The surface this binder covered, on a DUF3077 domain-containing protein from Pseudomonas, was a largely hydrophobic stretch of helices, edged by charged side chains and an N-terminal loop.

The target sequence was: MNTLSQVFTQPSTFGQTTSGAPLYSVQAGLPLSEVLEQVAINLDNAAVLCAETVDADLQTGRSMNQIIAQLVEASRGLIDAALDGCNHPGHLLDEVL

The starting design, a helical minibinder of 83 residues, was: SEEAAARARVRRLIRRFQSLIDALRELHRRFVGGPELDERYERRSEAPDEAERRRAFAAELRRLLGMFQEVIQAMLDDLRRAA

In silico complex, binder last:
Amino acid sequence: MNTLSQVFTQPSTFGQTTSGAPLYSVQAGLPLSEVLEQVAINLDNAAVLCAETVDADLQTGRSMNQIIAQLVEASRGLIDAALDGCNHPGHLLDEVL
Amino acid sequence: SEEAAARARVRRLIRRFQSLIDALRELHRRFVGGPELDERYERRSEAPDEAERRRAFAAELRRLLGMFQEVIQAMLDDLRRAA
Repeated sequence: MNTLSQVFTQPSTFGQTTSGAPLYSVQAGLPLSEVLEQVAINLDNAAVLCAETVDADLQTGRSMNQIIAQLVEASRGLIDAALDGCNHPGHLLDEVL
Repeated sequence: SEEAAARARVRRLIRRFQSLIDALRELHRRFVGGPELDERYERRSEAPDEAERRRAFAAELRRLLGMFQEVIQAMLDDLRRAA
């Protein structure tokens, strides 16, 4: 059993309302391998959308740009949650049952 | 110990991902997704260099994504060796 297979997320927030409150939170307990796979998917989709903005009309291009920003923010949230899990492997506190 | 060293290496790789994503966020803010660029879109006027800036951002995004993919592959390869 290697150390990377033992890394699980701790909650981490991303996205903000106008007042600065967090919008989203990464769930605790996600394995690092799944986090990395989802980040790769998010960034690949962002690259596809970025290519499509070149020929998009104004309104469509604006929407694609907003989606790109959201994919990057979600990827940051996923990575932050994995780092927190690496720093705090708190598996023992869940044995209440 | 060997487990502590492996965990520290994983932590450093994850922090490298954080830094690359932060660089991508800043690039997006400055050239494509910043508030000033959004205002130009809302006015429905095309800045003279808009298409060129979008192409430049697309090229830089692809370059950064290539770097992310290389780091991800190196981490996955390390996981297989450590198993």

All structures and binding changes here were computed, with nothing measured at the bench.

The first variant was Q18→K, in the binder's first helix, where glutamine touched target I79 and hydrogen-bonded to D80. Predicted affinity hardly moved, so the starting design remained the baseline. Lysine formed a salt bridge with target D80 but sat near the positive R76, which lost its bridge to binder D22. These effects may have cancelled.

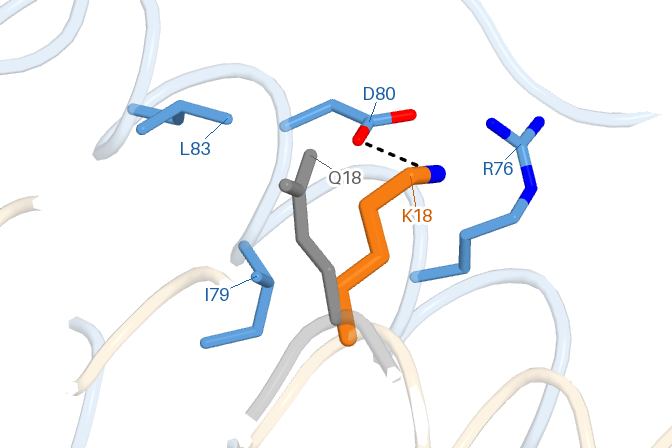
Q18→K is shown with the old side chain gray, the new one orange, and target R76, I79, D80 and L83 blue. Throughout, dashed lines are the polar contacts of just the one model drawn; some don't hold up in repeat predictions, and the text doesn't count them.

In the third helix, L61→Q replaced a leucine resting on target C50. Computed binding went up, and this became the baseline. Glutamine kept that contact and reached target I68, so a longer, polar-tipped side chain may have fitted better between the target helices.

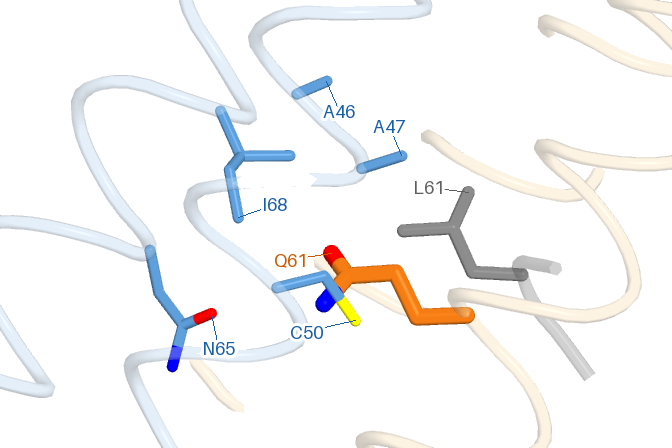
L61→Q is shown with target A46, A47, C50, N65 and I68.

Next came L65→A with A82→I. The leucine lay against target A46 and A47, and the alanine against M1. Predicted affinity was about the same, and neither mutation was kept. The binder shifted, putting its A65 on target C50 and its I82 on target L4, with gains and losses elsewhere perhaps balancing.

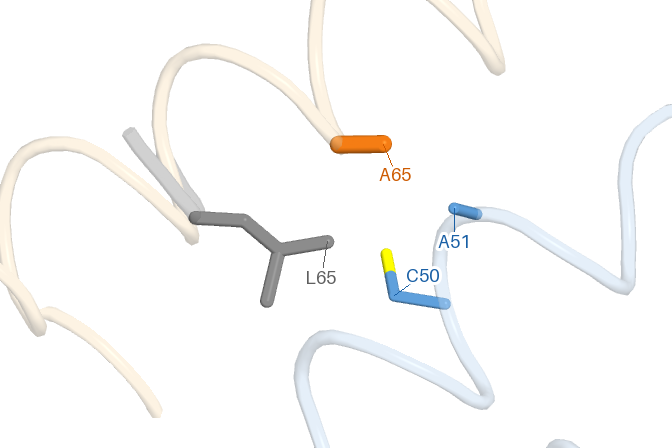
L65→A is shown near target C50 and A51, with the old binder overlaid on the new pose.

E42→D shortened a second-helix residue that had no lasting contact with the target. Computed binding held level, and the baseline stood. Aspartate made no stable contact either, which probably explained the indifference.

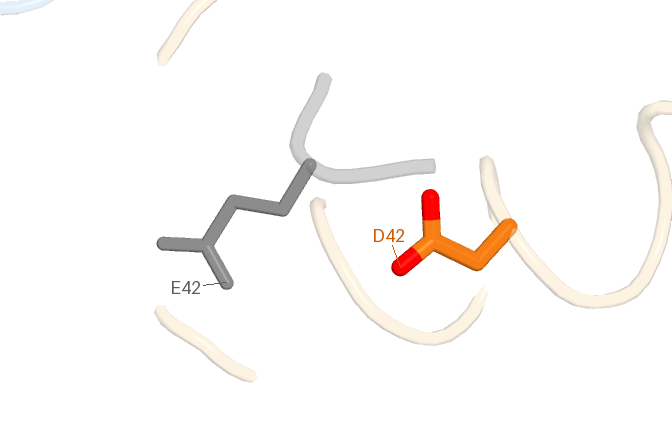
E42→D is shown with the old binder overlaid on the new pose and no target residue close enough to draw.

L65→Y put a ring where leucine met target A46 and A47. Predicted affinity was lower, so leucine stayed. Tyrosine added target L43, but binder Q69 lost its hydrogen bond to target D44, and binder Q61 left target I68. The bulk seemingly disturbed its neighbours.

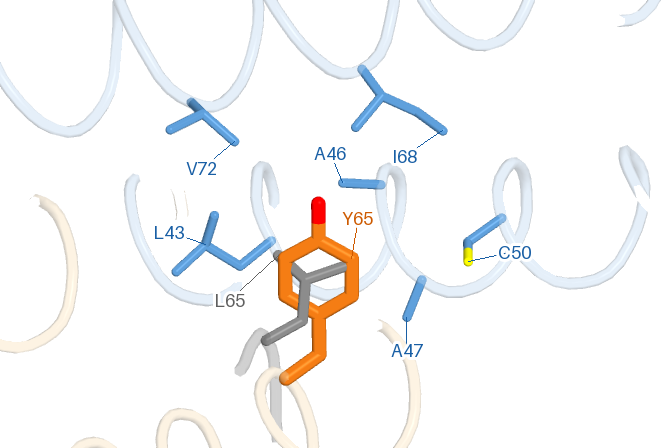
L65→Y is shown among target L43, A46, A47, C50, I68 and V72.

L79→F enlarged a leucine touching target L4 and S33. This left computed binding essentially unchanged and was not adopted. Phenylalanine kept both contacts and added target S5, suggesting room for a ring but little reward.

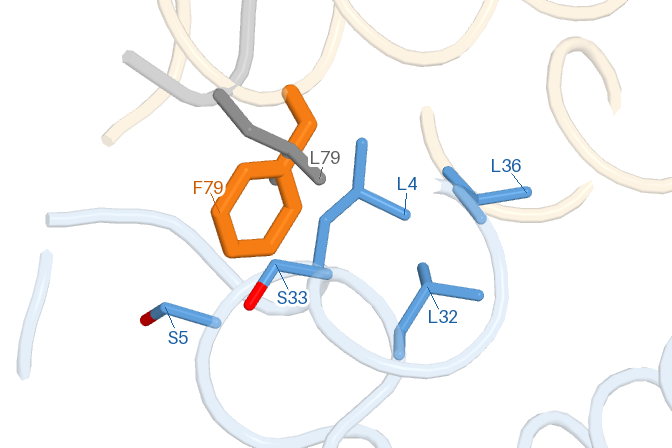
L79→F is shown beside target L4, S5, L32, S33 and L36.

Binder Q69 leaned on target L43 and hydrogen-bonded to D44. With Q69→I, computed binding went down, and glutamine was retained. Isoleucine touched both target residues but could not supply the hydrogen bond, a likely cost beside a carboxylate.

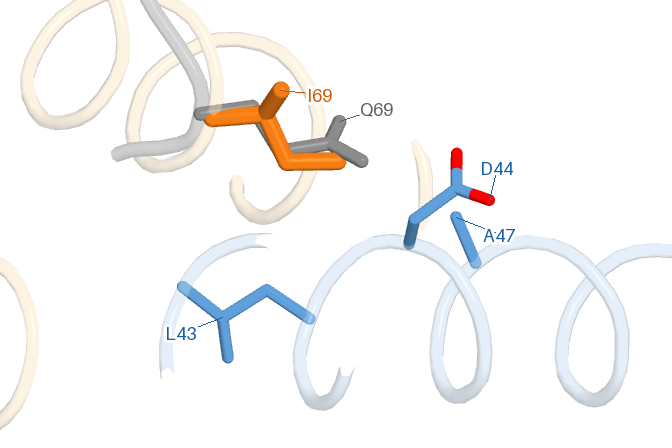
Q69→I is shown with target L43, D44 and A47.

H28→E changed a first-helix histidine lying against target N65, I68 and A69. Predicted affinity was similar, so the baseline held. Glutamate only grazed target A69, while binder Y41 gained a hydrogen bond to target N65, possibly compensating.

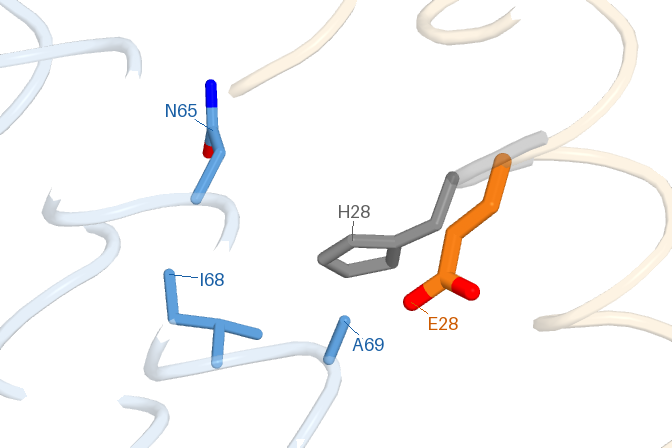
H28→E is shown with target N65, I68 and A69.

R54→E reversed the charge of a third-helix arginine that hydrogen-bonded to the backbone of target T53 and touched L58. Little happened to computed binding, and arginine stayed. Glutamate found no stable partner, and the contacts did not explain why that cost so little.

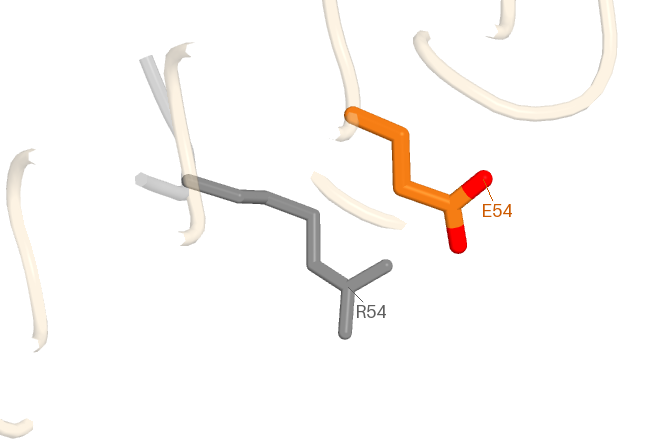
R54→E is shown with the old binder overlaid on the new pose and no target residue within drawing range.

Near the binder's N-terminus, R7→F replaced an arginine touching target P89. Predicted affinity was much higher, making this the baseline. Phenylalanine kept that contact and settled among target T3, L4, V7 and C86. It probably filled a hydrophobic pocket between the target's N-terminal loop and the end of its last helix.

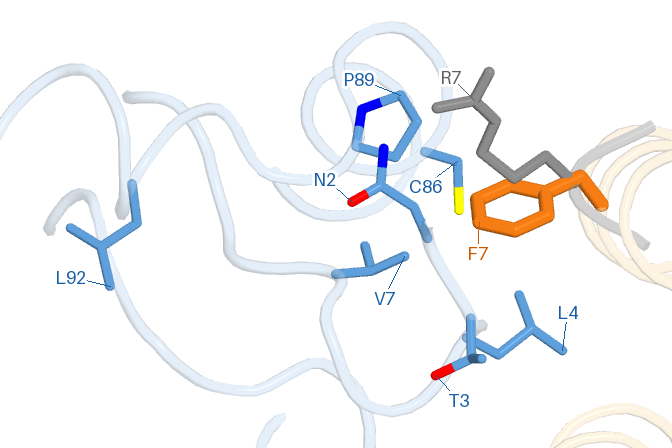
R7→F is shown among target N2, T3, L4, V7, C86, P89 and L92.

The next variant paired R62→Q with Q69→R. Binder R62 only brushed target C50 and A51, while binder Q69 still engaged target L43 and D44. Computed binding went down, and the pair was dropped. The new glutamine met target A47 and C50, and the new arginine formed a salt bridge with target D44 but left L43. Binder D38 also lost its bridge to the target's own R62. Those losses may have mattered, though this variant could not separate the mutations.

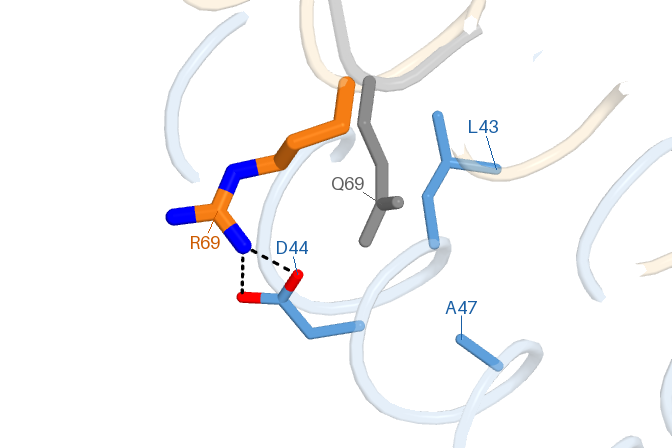
Q69→R is shown with target L43, D44 and A47.

R54→F replaced an arginine that now hydrogen-bonded to the target backbone at T53 and A56 and touched L58. Predicted affinity was far lower, and the mutation was discarded. Phenylalanine made no lasting contact. Neither had glutamate, so lost contacts alone were an incomplete explanation. Perhaps this site disfavored an exposed hydrophobic ring, or arginine mattered more on this baseline.

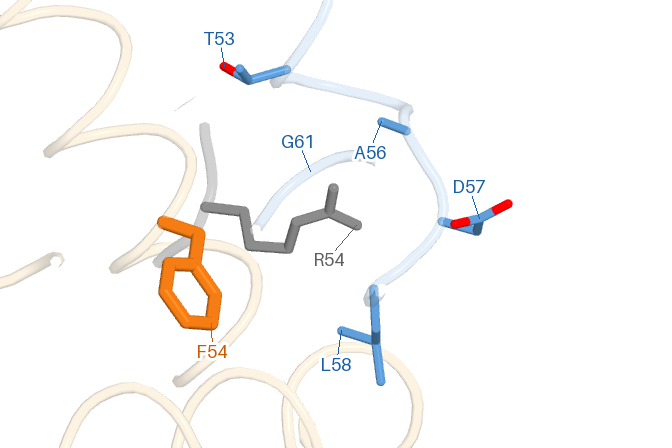
R54→F is shown near target T53, A56, D57, L58 and G61.

Further along that helix, M75→V changed a methionine resting on target L36. Computed binding fell sharply, so methionine remained. Valine still touched that leucine, leaving no obvious cause in the contacts. Its short, beta-branched side chain may have filled the space poorly or weakened the helix.

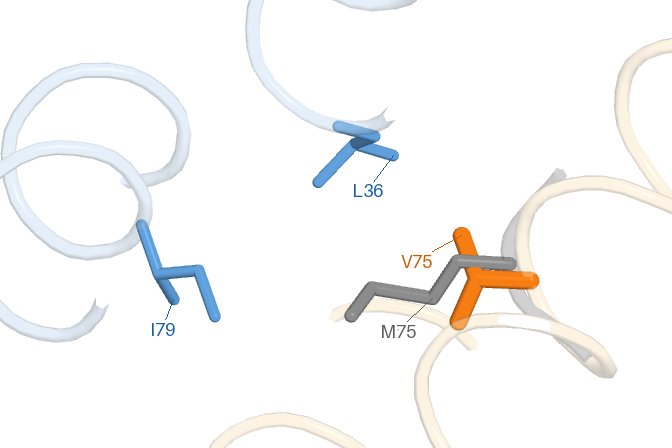
M75→V is shown with target L36 and I79.

Q18→K then returned alongside F68→M. The glutamine hydrogen-bonded to target D80, and the phenylalanine lay on target L43 and V72. Predicted affinity was higher, and both mutations entered the baseline. Lysine formed a salt bridge with target D80 and touched I79, while methionine kept the ring's partners. Binder F17 gained target L43, and binder I72 moved from there to target L36. Flexible methionine may have allowed better packing, since lysine alone had done little earlier, but F68→M was never tested separately.

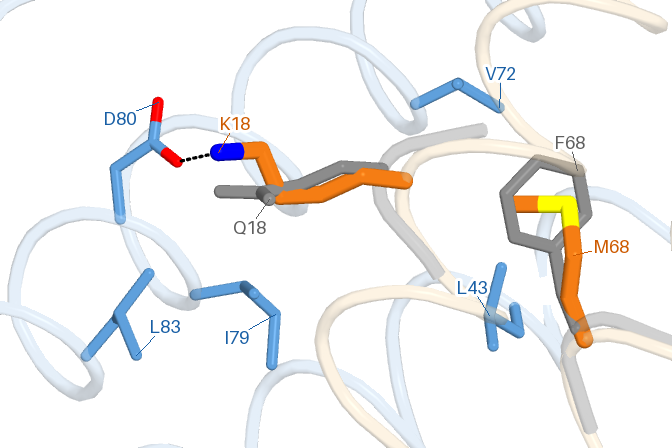
Q18→K and F68→M are shown with target L43, V72, I79, D80 and L83.

R62→Q was also tried alone, where the binder's arginine skimmed target C50. Computed binding stayed about level, and the baseline was unchanged. Glutamine again met target A47 and C50. This pointed to Q69→R as the likelier cause of the earlier pair's decline, although the baselines differed.

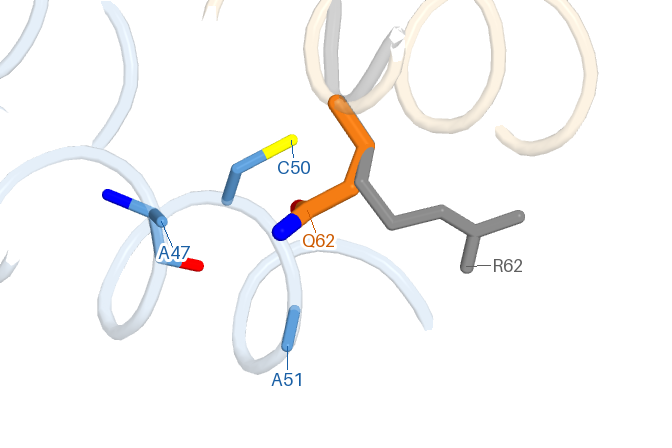
R62→Q is shown with target A47, C50 and A51.

Q61→E put a charge where glutamine touched target C50 and I68 and hydrogen-bonded to N65. With predicted affinity much the same, glutamine stayed. Glutamate kept the packing without the hydrogen bond, suggesting that shape mattered more here.

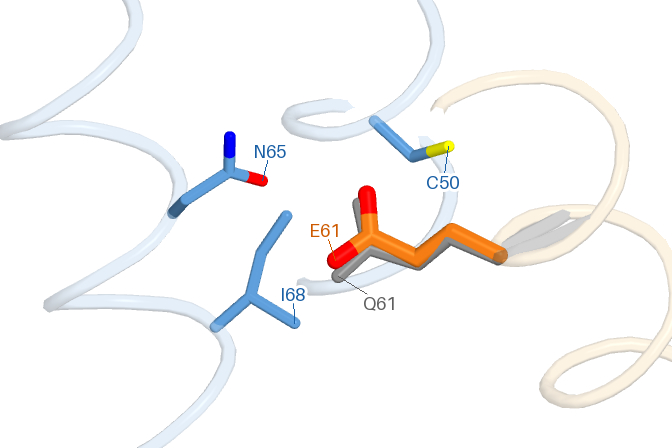
Q61→E is shown with target C50, N65 and I68.

Another variant combined F7→R with I21→V. The phenylalanine sat among target N2, T3, L4, V7 and C86, and the isoleucine against V72 and R76. Computed binding showed no clear change, and neither mutation was kept. Valine preserved the isoleucine's contacts, while arginine reached only target P89. Given the large predicted gain from R7→F, the contacts did not explain this. Valine or the intervening mutations may have compensated.

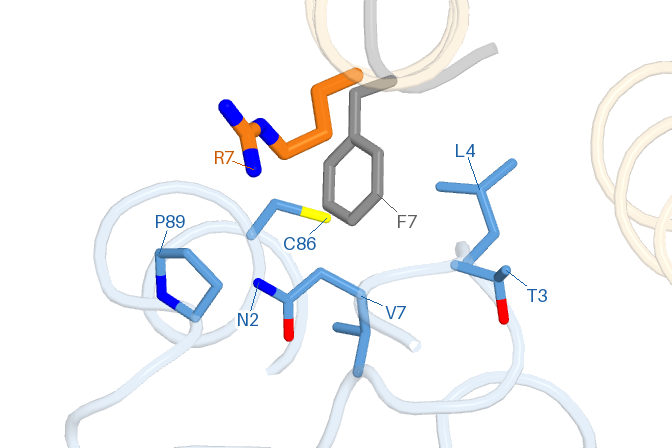
F7→R is shown with target N2, T3, L4, V7, C86 and P89.

The best design therefore carried R7→F, Q18→K, L61→Q and F68→M, with a confidently modelled interface and much higher predicted affinity than the start.

Its sequence was: SEEAAAFARVRRLIRRFKSLIDALRELHRRFVGGPELDERYERRSEAPDEAERRRAFAAEQRRLLGMMQEVIQAMLDDLRRAA

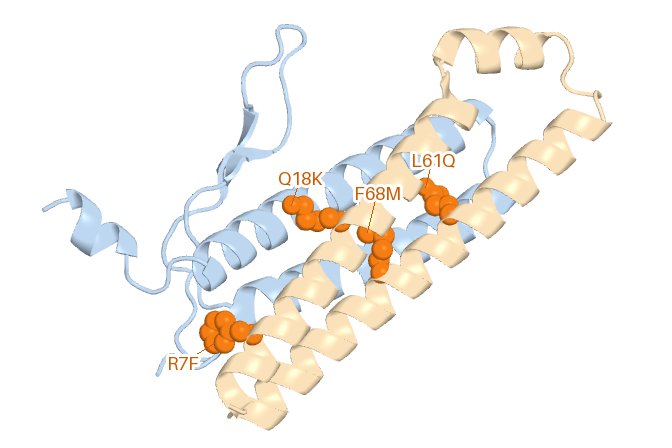
The whole final complex is shown with the target pale blue, the binder pale orange, and side chains changed from the start as orange spheres.

So what did this target want? The predictions favored a hydrophobic binder face, with I14, F17, I21, M68, I72, M75 and L79 covering target L36, L43, V72, I79 and L83. They favored an aromatic ring at binder position 7, near target L4, V7 and C86, though its advantage seemed to depend on context. Binder position 61 suited glutamine or the similarly shaped glutamate, position 75 preferred methionine to valine, and methionine at 68 helped when paired with lysine at 18.

At the polar edges, the predictions favored binder Q69 facing target D44, and a charged side chain at binder position 54. The things to avoid in the binder were a ring at 54 or 65, valine at 75, and isoleucine or probably arginine at 69. An extra contact or salt bridge was often not enough to raise computed binding.